Biochemist: The target is a bacterial NADPH-dependent FMN reductase-like domain-containing protein: MERTNNQPVYVVAICGSLRKGSSTHAALQIALAAAKEAGAEVELLELGEYELVFQGSVANESDYPPGVFKLREKVKRAQGILLGSPEYHGSFSGVLKSALDLMGFDEFENKVIGLIGVSGGRMGATNALSMLRTVGTALHAWVVPKDASIPNSSQAFDAEGNLRDPELAARVKAVGKQVTEFAALRNST

The starting binder is a 120-residue nanobody: DVQLVESGGGLVQAGGSLRLSCAASGFTVGDDSMYWGRQAPGKGREWVSFISTDDDFIAYASSVKGRFTISRDNAKNTLYLQMNNLKPEDTALYYCAKFGGSRGRIETSWGQGTQVTVSS

Modelled complex:
Amino acid sequence: MERTNNQPVYVVAICGSLRKGSSTHAALQIALAAAKEAGAEVELLELGEYELVFQGSVANESDYPPGVFKLREKVKRAQGILLGSPEYHGSFSGVLKSALDLMGFDEFENKVIGLIGVSGGRMGATNALSMLRTVGTALHAWVVPKDASIPNSSQAFDAEGNLRDPELAARVKAVGKQVTEFAALRNST
Amino acid sequence: DVQLVESGGGLVQAGGSLRLSCAASGFTVGDDSMYWGRQAPGKGREWVSFISTDDDFIAYASSVKGRFTISRDNAKNTLYLQMNNLKPEDTALYYCAKFGGSRGRIETSWGQGTQVTVSS
Repeated sequence: MERTNNQPVYVVAICGSLRKGSSTHAALQIALAAAKEAGAEVELLELGEYELVFQGSVANESDYPPGVFKLREKVKRAQGILLGSPEYHGSFSGVLKSALDLMGFDEFENKVIGLIGVSGGRMGATNALSMLRTVGTALHAWVVPKDASIPNSSQAFDAEGNLRDPELAARVKAVGKQVTEFAALRNST
Repeated sequence: DVQLVESGGGLVQAGGSLRLSCAASGFTVGDDSMYWGRQAPGKGREWVSFISTDDDFIAYASSVKGRFTISRDNAKNTLYLQMNNLKPEDTALYYCAKFGGSRGRIETSWGQGTQVTVSS
């Protein structure tokens, strides 16, 4: 019997909310902590820090502001990607979609994606998760089957940013763990 | 001590089937994500199939999808790989592995493997 430590993988989370202290941000931090505990190098990407513009807003590709290329570089380097979004109007956020539109197969093909959605309502974020799954599949990524839908998001977290429901917390952590493990498997040499 | 002992390999003609077993001790098979890998002569190791702790994530390498099936039997503490419609390119040493990550690092334990040889 042989035992090896796999090389660390890089797992990024893309937060589909610009609001400071958002439930989306809190949920992604829980999943990233689980990914880190499972052995990943982790980073949360705050889309507001990249000063992004819309896809197609420049005449030449090289004319995009530096933040677009920085975002692309971070995601391209990652083996695992967590996408988190509030559910707005039955879908995920426009800020997340705008960021995804700036990227393509170079950043996402064959990557491992996990999905986390938040909603203020009792029904959760199932529509947002379904539509994000479609985007991930269209980008030729492996979207892990487990996702996490956090209903009643304004009341779901305690003052320290932890989920009050332990079963829901375990599910969010499991998304981070599954992304990390499968990314490590695919990245092993 | 964690141990993984593979069995069920052998020589088989193309188009045939084999069922590989991975007997586990020192941990419960259902508590960790597990996978089958293989190494052909002169080639690097490649993953073949993956199963998560709650069986809700099962994945296959494209070269074996539709022909191989991963499963486990918690009562027997054993992981399985059913291999159908075998091809000469499936010839390899097959090993099972488990994830057992410690805080802050990824750790994989795997056995010595069982040889599968597919003759044309």

Where does it sit?

Structural biologist: The structures and the effects on binding are all evaluated by computer rather than measured. Numbering is sequential along each chain, not an antibody scheme.

The nanobody covers a target helix carrying Q178, E181, F182 and L185. Its Y35, W47, F50, F57 and F99 lie against that helix, while its D54 and D56 form salt bridges with target K146. The end of CDR3 runs along the target's N-terminal segment. Each round alters the best design so far, the parent.

Biochemist: Hypothetically, would D56K in CDR2 make this nanobody worse at binding or better?

Structural biologist: Worse, by prediction. D56 pairs with target K146 and hydrogen-bonds to target Q178. The variant cannot be placed reliably, but putting one lysine opposite another plausibly turns attraction into repulsion.

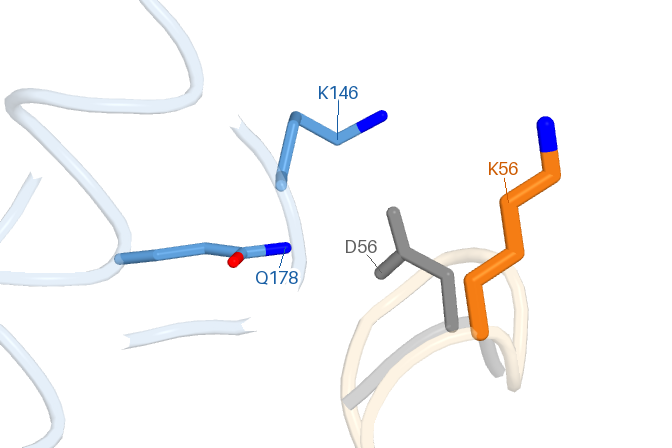
D56K is overlaid on the parent's pose near target K146 and Q178, with the old side chain gray, the new one orange and target residues blue. Dashes in these pictures mark polar contacts in a single prediction; the description keeps to bonds found in a majority of the models.

Biochemist: Will G104R in CDR3 let the binder engage more strongly?

Structural biologist: No, far less strongly in the model. G104 grazes target K36, E37 and G39. No dependable pose emerges with arginine; the loop may lack room for a long side chain there.

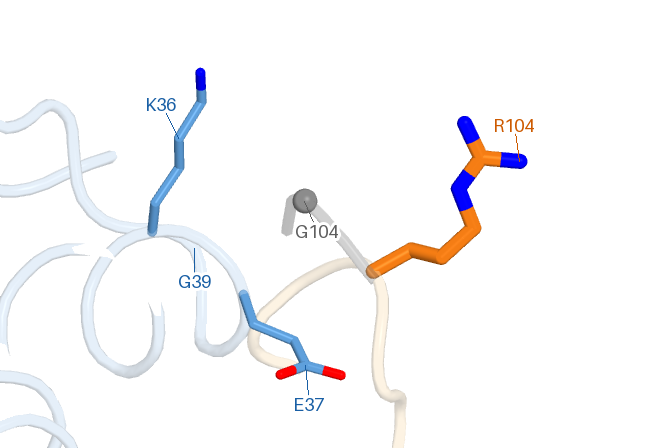
G104R is overlaid on the parent's pose beside target K36, E37 and G39.

Biochemist: Does the T53W variant show enhanced affinity over the parent?

Structural biologist: Yes, predicted affinity is greatly enhanced. T53 in CDR2 makes no consistent contact, whereas tryptophan reaches A174, K177 and Q178 on the target helix. Its broad ring probably covers the alanine and the carbon stems of the two longer residues. Binder D56 loses its hydrogen bond to Q178, apparently an affordable cost. T53W is carried forward.

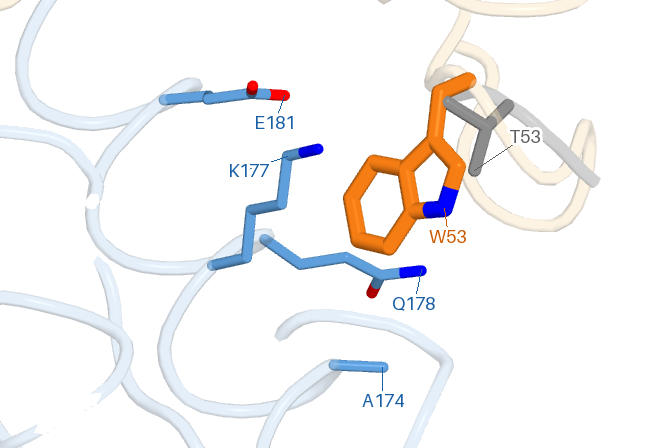
T53W is shown with target A174, K177, Q178 and E181.

Biochemist: What verdict would you give D56L?

Structural biologist: Unfavourable; computed binding drops sharply. The salt bridge to target K146 disappears, and leucine only brushes P145 and K146. Binder W53 gains contact with target E181, and binder R105 a hydrogen bond to target N6, but these do not appear to compensate.

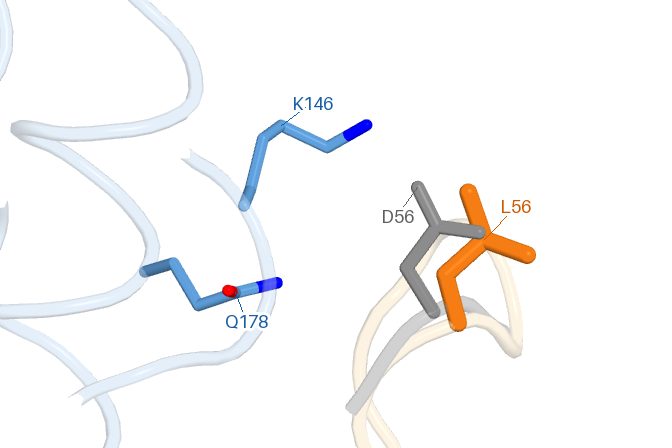
D56L is shown with target K146 and Q178.

Biochemist: Would S52L in CDR2 together with F99K in CDR3 make binding worse or better?

Structural biologist: Far worse, as modelled. S52 lightly touches target Q178, and F99 rests against target E181 and L185. The variant has no trustworthy placement. Crowding at 52 or losing the ring at 99 could be responsible, and this round cannot separate them.

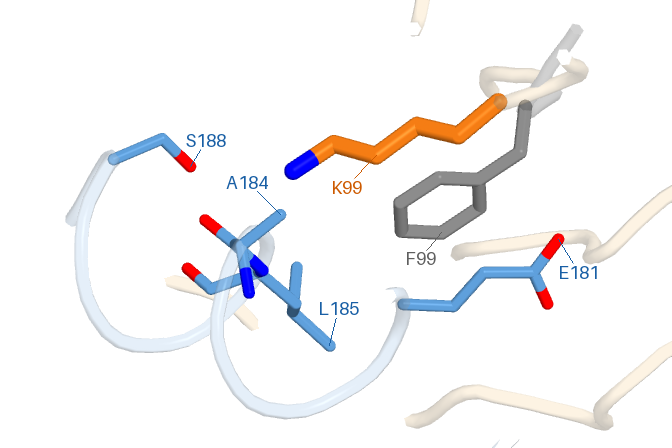
F99K is overlaid on the parent's pose with target E181, A184, L185 and S188.

Biochemist: Will F57Q in CDR2 strengthen engagement?

Structural biologist: No, it is expected to weaken it greatly. F57 spans target V144, P145, Q178 and F182, a largely nonpolar patch where a loop meets the helix. Glutamine yields no convincing pose, and a flexible, polar amide is probably a poor cover for that surface.

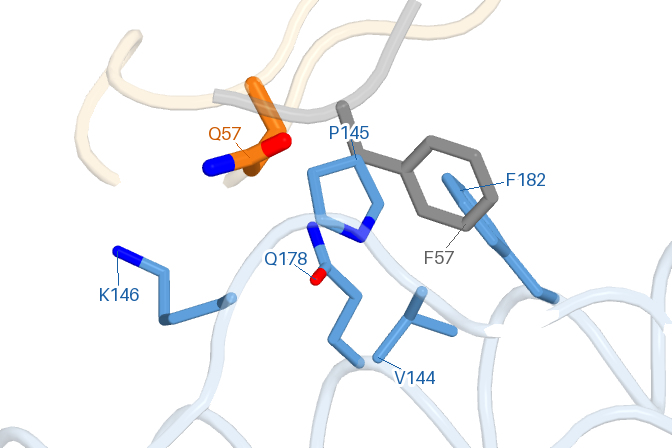
F57Q is shown with target V144, P145, K146, Q178 and F182.

Biochemist: Does G104P enhance affinity over the parent?

Structural biologist: No, predicted affinity is much diminished. Glycine skims target K36, E37 and G39, while the proline variant's position is uncertain. Proline restricts the backbone, so considering arginine too, I suspect this turn needs glycine's small size, its flexibility, or both.

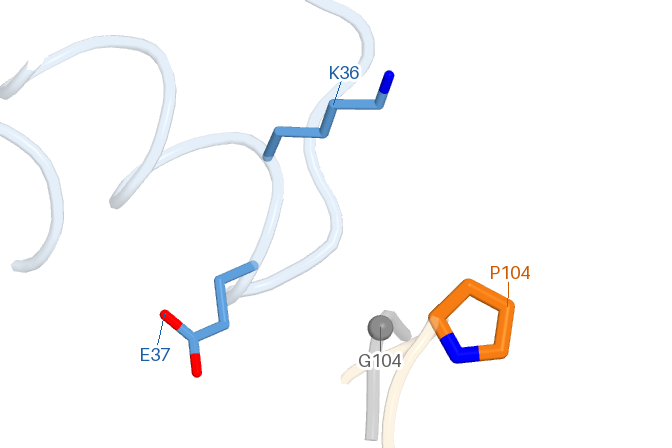
G104P is overlaid on the parent's pose near target K36 and E37.

Biochemist: What is your verdict on F57L with G104L?

Structural biologist: Unfavourable; modelled binding falls steeply, with no reliable pose. Leucine keeps position 57 nonpolar but removes the flat ring against target V144, P145 and F182, and at 104 it adds bulk near target E37. Either swap could account for the loss.

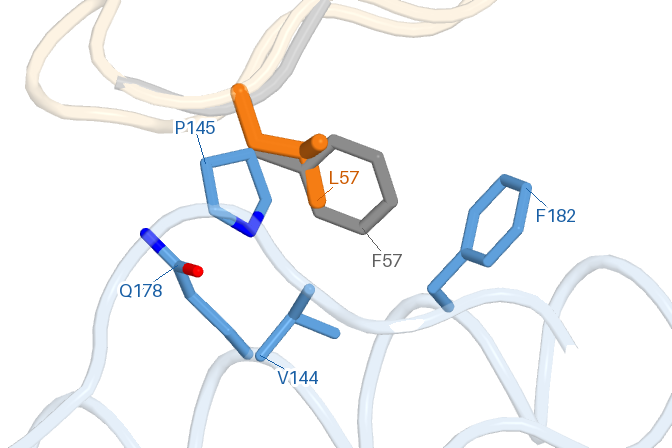
F57L is overlaid on the parent's pose with target V144, P145, Q178 and F182.

Biochemist: Hypothetically, would F50V with F99Y bind worse or better?

Structural biologist: Far worse, by prediction. F50 in CDR2 lies on target F182 and L185, and F99 on target E181 and L185. Valine might leave a gap, or tyrosine's hydroxyl might fit badly. With two swaps and no credible pose, I cannot assign the blame.

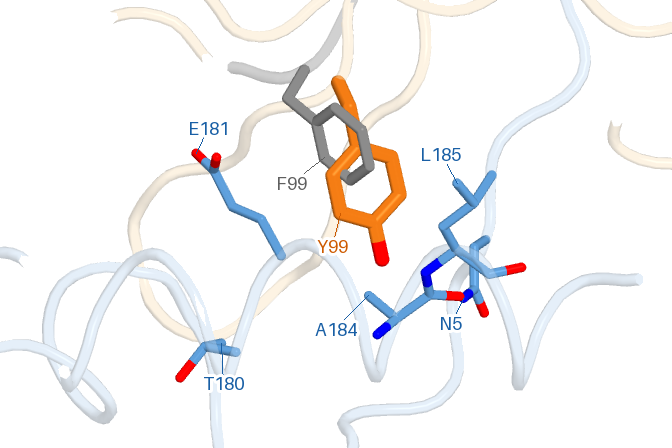
F99Y is overlaid on the parent's pose with target N5, T180, E181, A184 and L185.

Biochemist: Will T108I in CDR3 let the binder engage more strongly?

Structural biologist: Yes, more strongly in the model. In this parent, T108 only grazes target E2, R3 and T4, whereas I108 makes a backbone-to-backbone hydrogen bond with R3. The side chain's role is probably indirect: isoleucine favours the extended shape that suits strand pairing. T108I joins T53W in the parent.

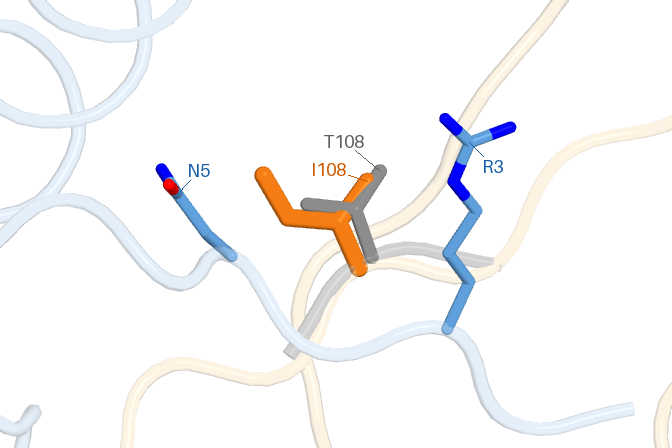
T108I is shown with target R3 and N5.

Biochemist: Does the S52I variant show enhanced affinity?

Structural biologist: No, computed affinity is greatly diminished. Serine just reaches target Q178, and the isoleucine variant has no settled placement. This swap stands alone, unlike S52L, and suggests that a bulky nonpolar group does not fit here.

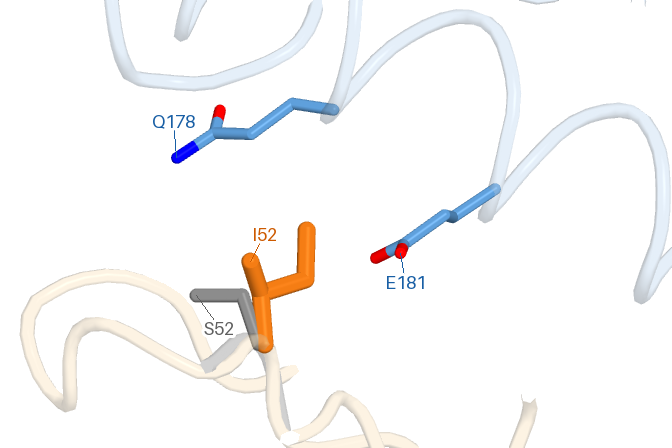
S52I is overlaid on the parent's pose near target Q178 and E181.

Biochemist: What verdict would you give F50H?

Structural biologist: Unfavourable; predicted binding goes far down. Phenylalanine meets the greasy pair of target F182 and L185. Histidine gives no dependable pose; it keeps a ring, but probably one too small and polar for those partners.

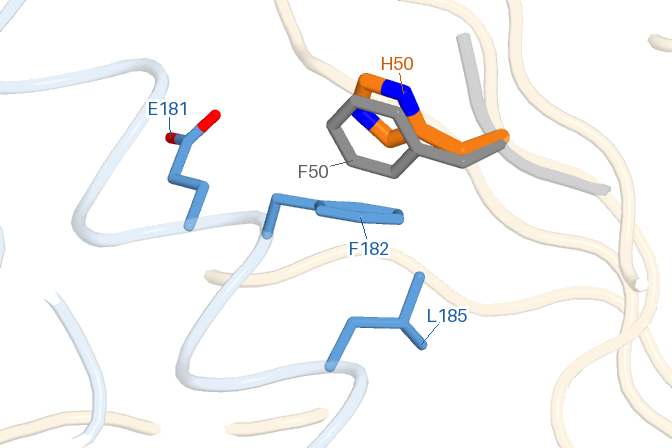
F50H is overlaid on the parent's pose with target E181, F182 and L185.

Biochemist: Would I106N in CDR3 make binding worse or better?

Structural biologist: Much worse, as modelled. I106 nestles against target V9, G39 and A184, linking the N-terminal strand and the helix. Asparagine only brushes target T4, N5, A38 and G39. Its amide presumably gains little from entering that nonpolar hollow.

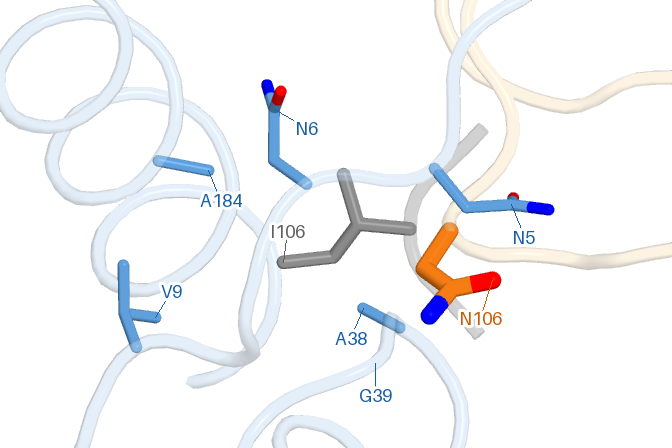
I106N is shown with target N5, N6, V9, A38, G39 and A184.

Biochemist: Will D56M let it engage more strongly?

Structural biologist: No, far less strongly, by prediction. Aspartate lies against target K146 and pairs with its charge, while methionine merely skims P145 and K146. Binder D54 also loses a hydrogen bond to target Q178. Lysine, leucine and methionine all remove the negative charge, which is the likely common cause.

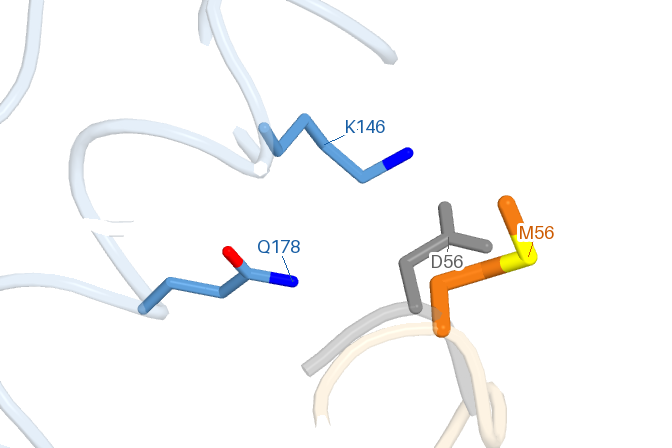
D56M is shown with target K146 and Q178.

Biochemist: Does E107K in CDR3 enhance affinity over the parent?

Structural biologist: No, predicted affinity is comparable, so the parent keeps E107. The glutamate sits near the like charge of target E2, and lysine lightly touches target T4. Removing that repulsion brings no evident gain, perhaps because water already screens it.

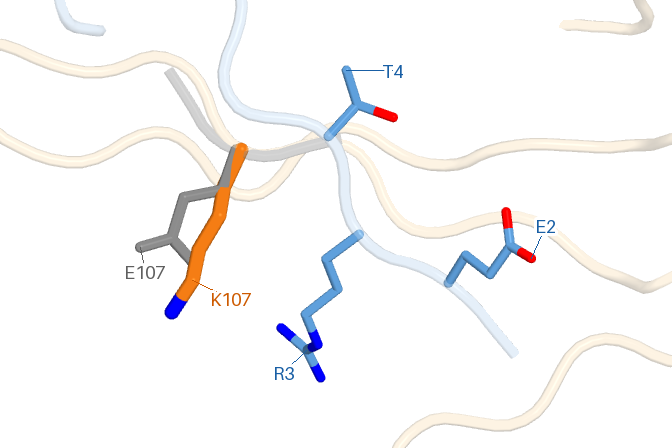
E107K is shown with target E2, R3 and T4.

Biochemist: How would you judge F57S with I108Q?

Structural biologist: Unfavourable; computed binding drops heavily, and the pose is unresolved. In the parent, F57 covers the patch around target V144 and F182, and I108 bonds to the backbone of target R3. F57Q suggests that losing the ring could suffice, but the effect of I108Q is not isolated.

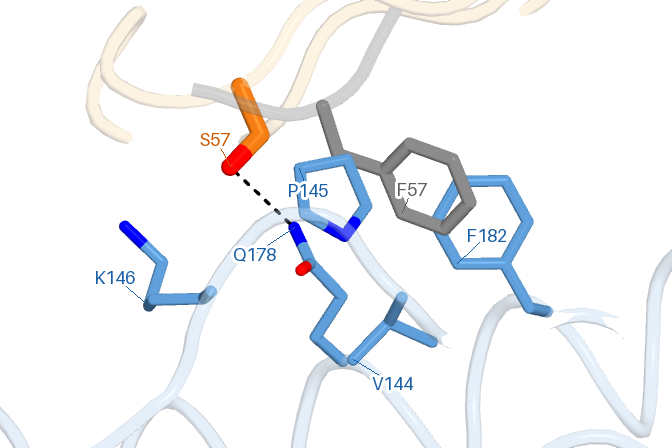
F57S is shown with target V144, P145, K146, Q178 and F182.

Biochemist: Hypothetically, would D32Y in CDR1 with G101T in CDR3 bind worse or better?

Structural biologist: Better, by prediction, and both are kept. Position 32 has no consistent target contact before or after. G101 has none either, but T101 rests on target A38. Binder I106 gains contact with target T180 and a backbone hydrogen bond with target Q7, while binder I108 now pairs with the backbone of target N5. CDR3 seems better seated, though neither swap can take sole credit.

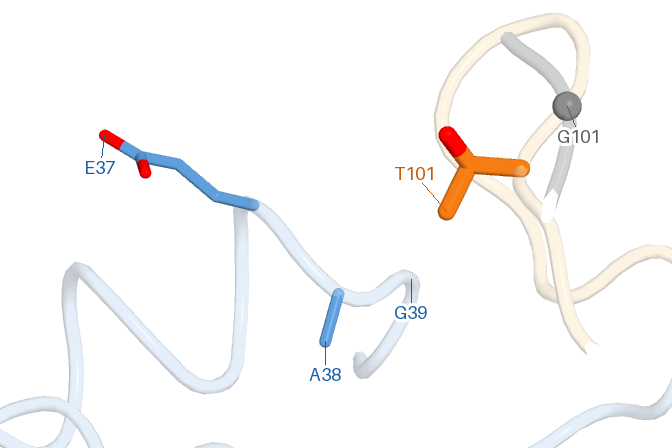
G101T is shown with target E37, A38 and G39.

Biochemist: Which design comes out best overall?

Structural biologist: The one carrying D32Y, T53W, G101T and T108I, predicted to bind far better than the start: DVQLVESGGGLVQAGGSLRLSCAASGFTVGDYSMYWGRQAPGKGREWVSFISWDDDFIAYASSVKGRFTISRDNAKNTLYLQMNNLKPEDTALYYCAKFGTSRGRIEISWGQGTQVTVSS

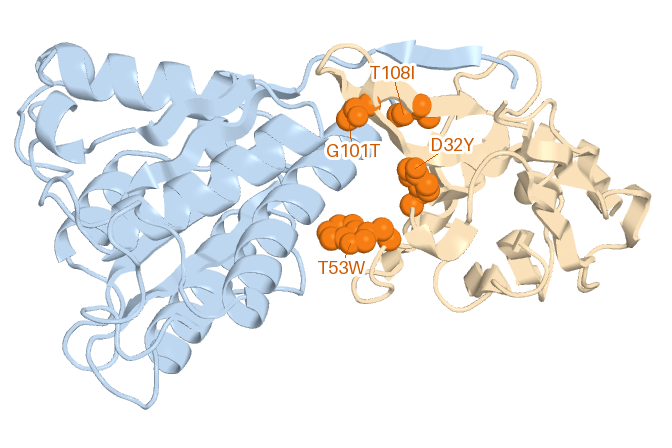
The final complex shows the target in pale blue and the binder in pale orange, with side chains that differ from the start as orange spheres.

Biochemist: So what does this target want from a binder?

Structural biologist: The predictions favour aromatic cover along the target helix: binder W53 over A174, K177 and Q178, binder F50 over F182 and L185, and binder F57 between F182 and the V144 loop. Binder F99 adds to that cover, though it is never swapped alone. They also favour a negative charge at binder 56 facing target K146, and a nonpolar side chain at binder 106 against target V9 and A184. Isoleucine suits binder 108, where CDR3 pairs backbones with the target's N-terminal strand, and binder Y32 and T101 are favoured as a pair.

On the binder, they argue against polar replacements at 50, 57 and 106, removing the acid at 56, and enlarging S52 or G104. Those last two hardly touch the target yet appear to need to stay small, whereas position 107 tolerates even a reversal of charge.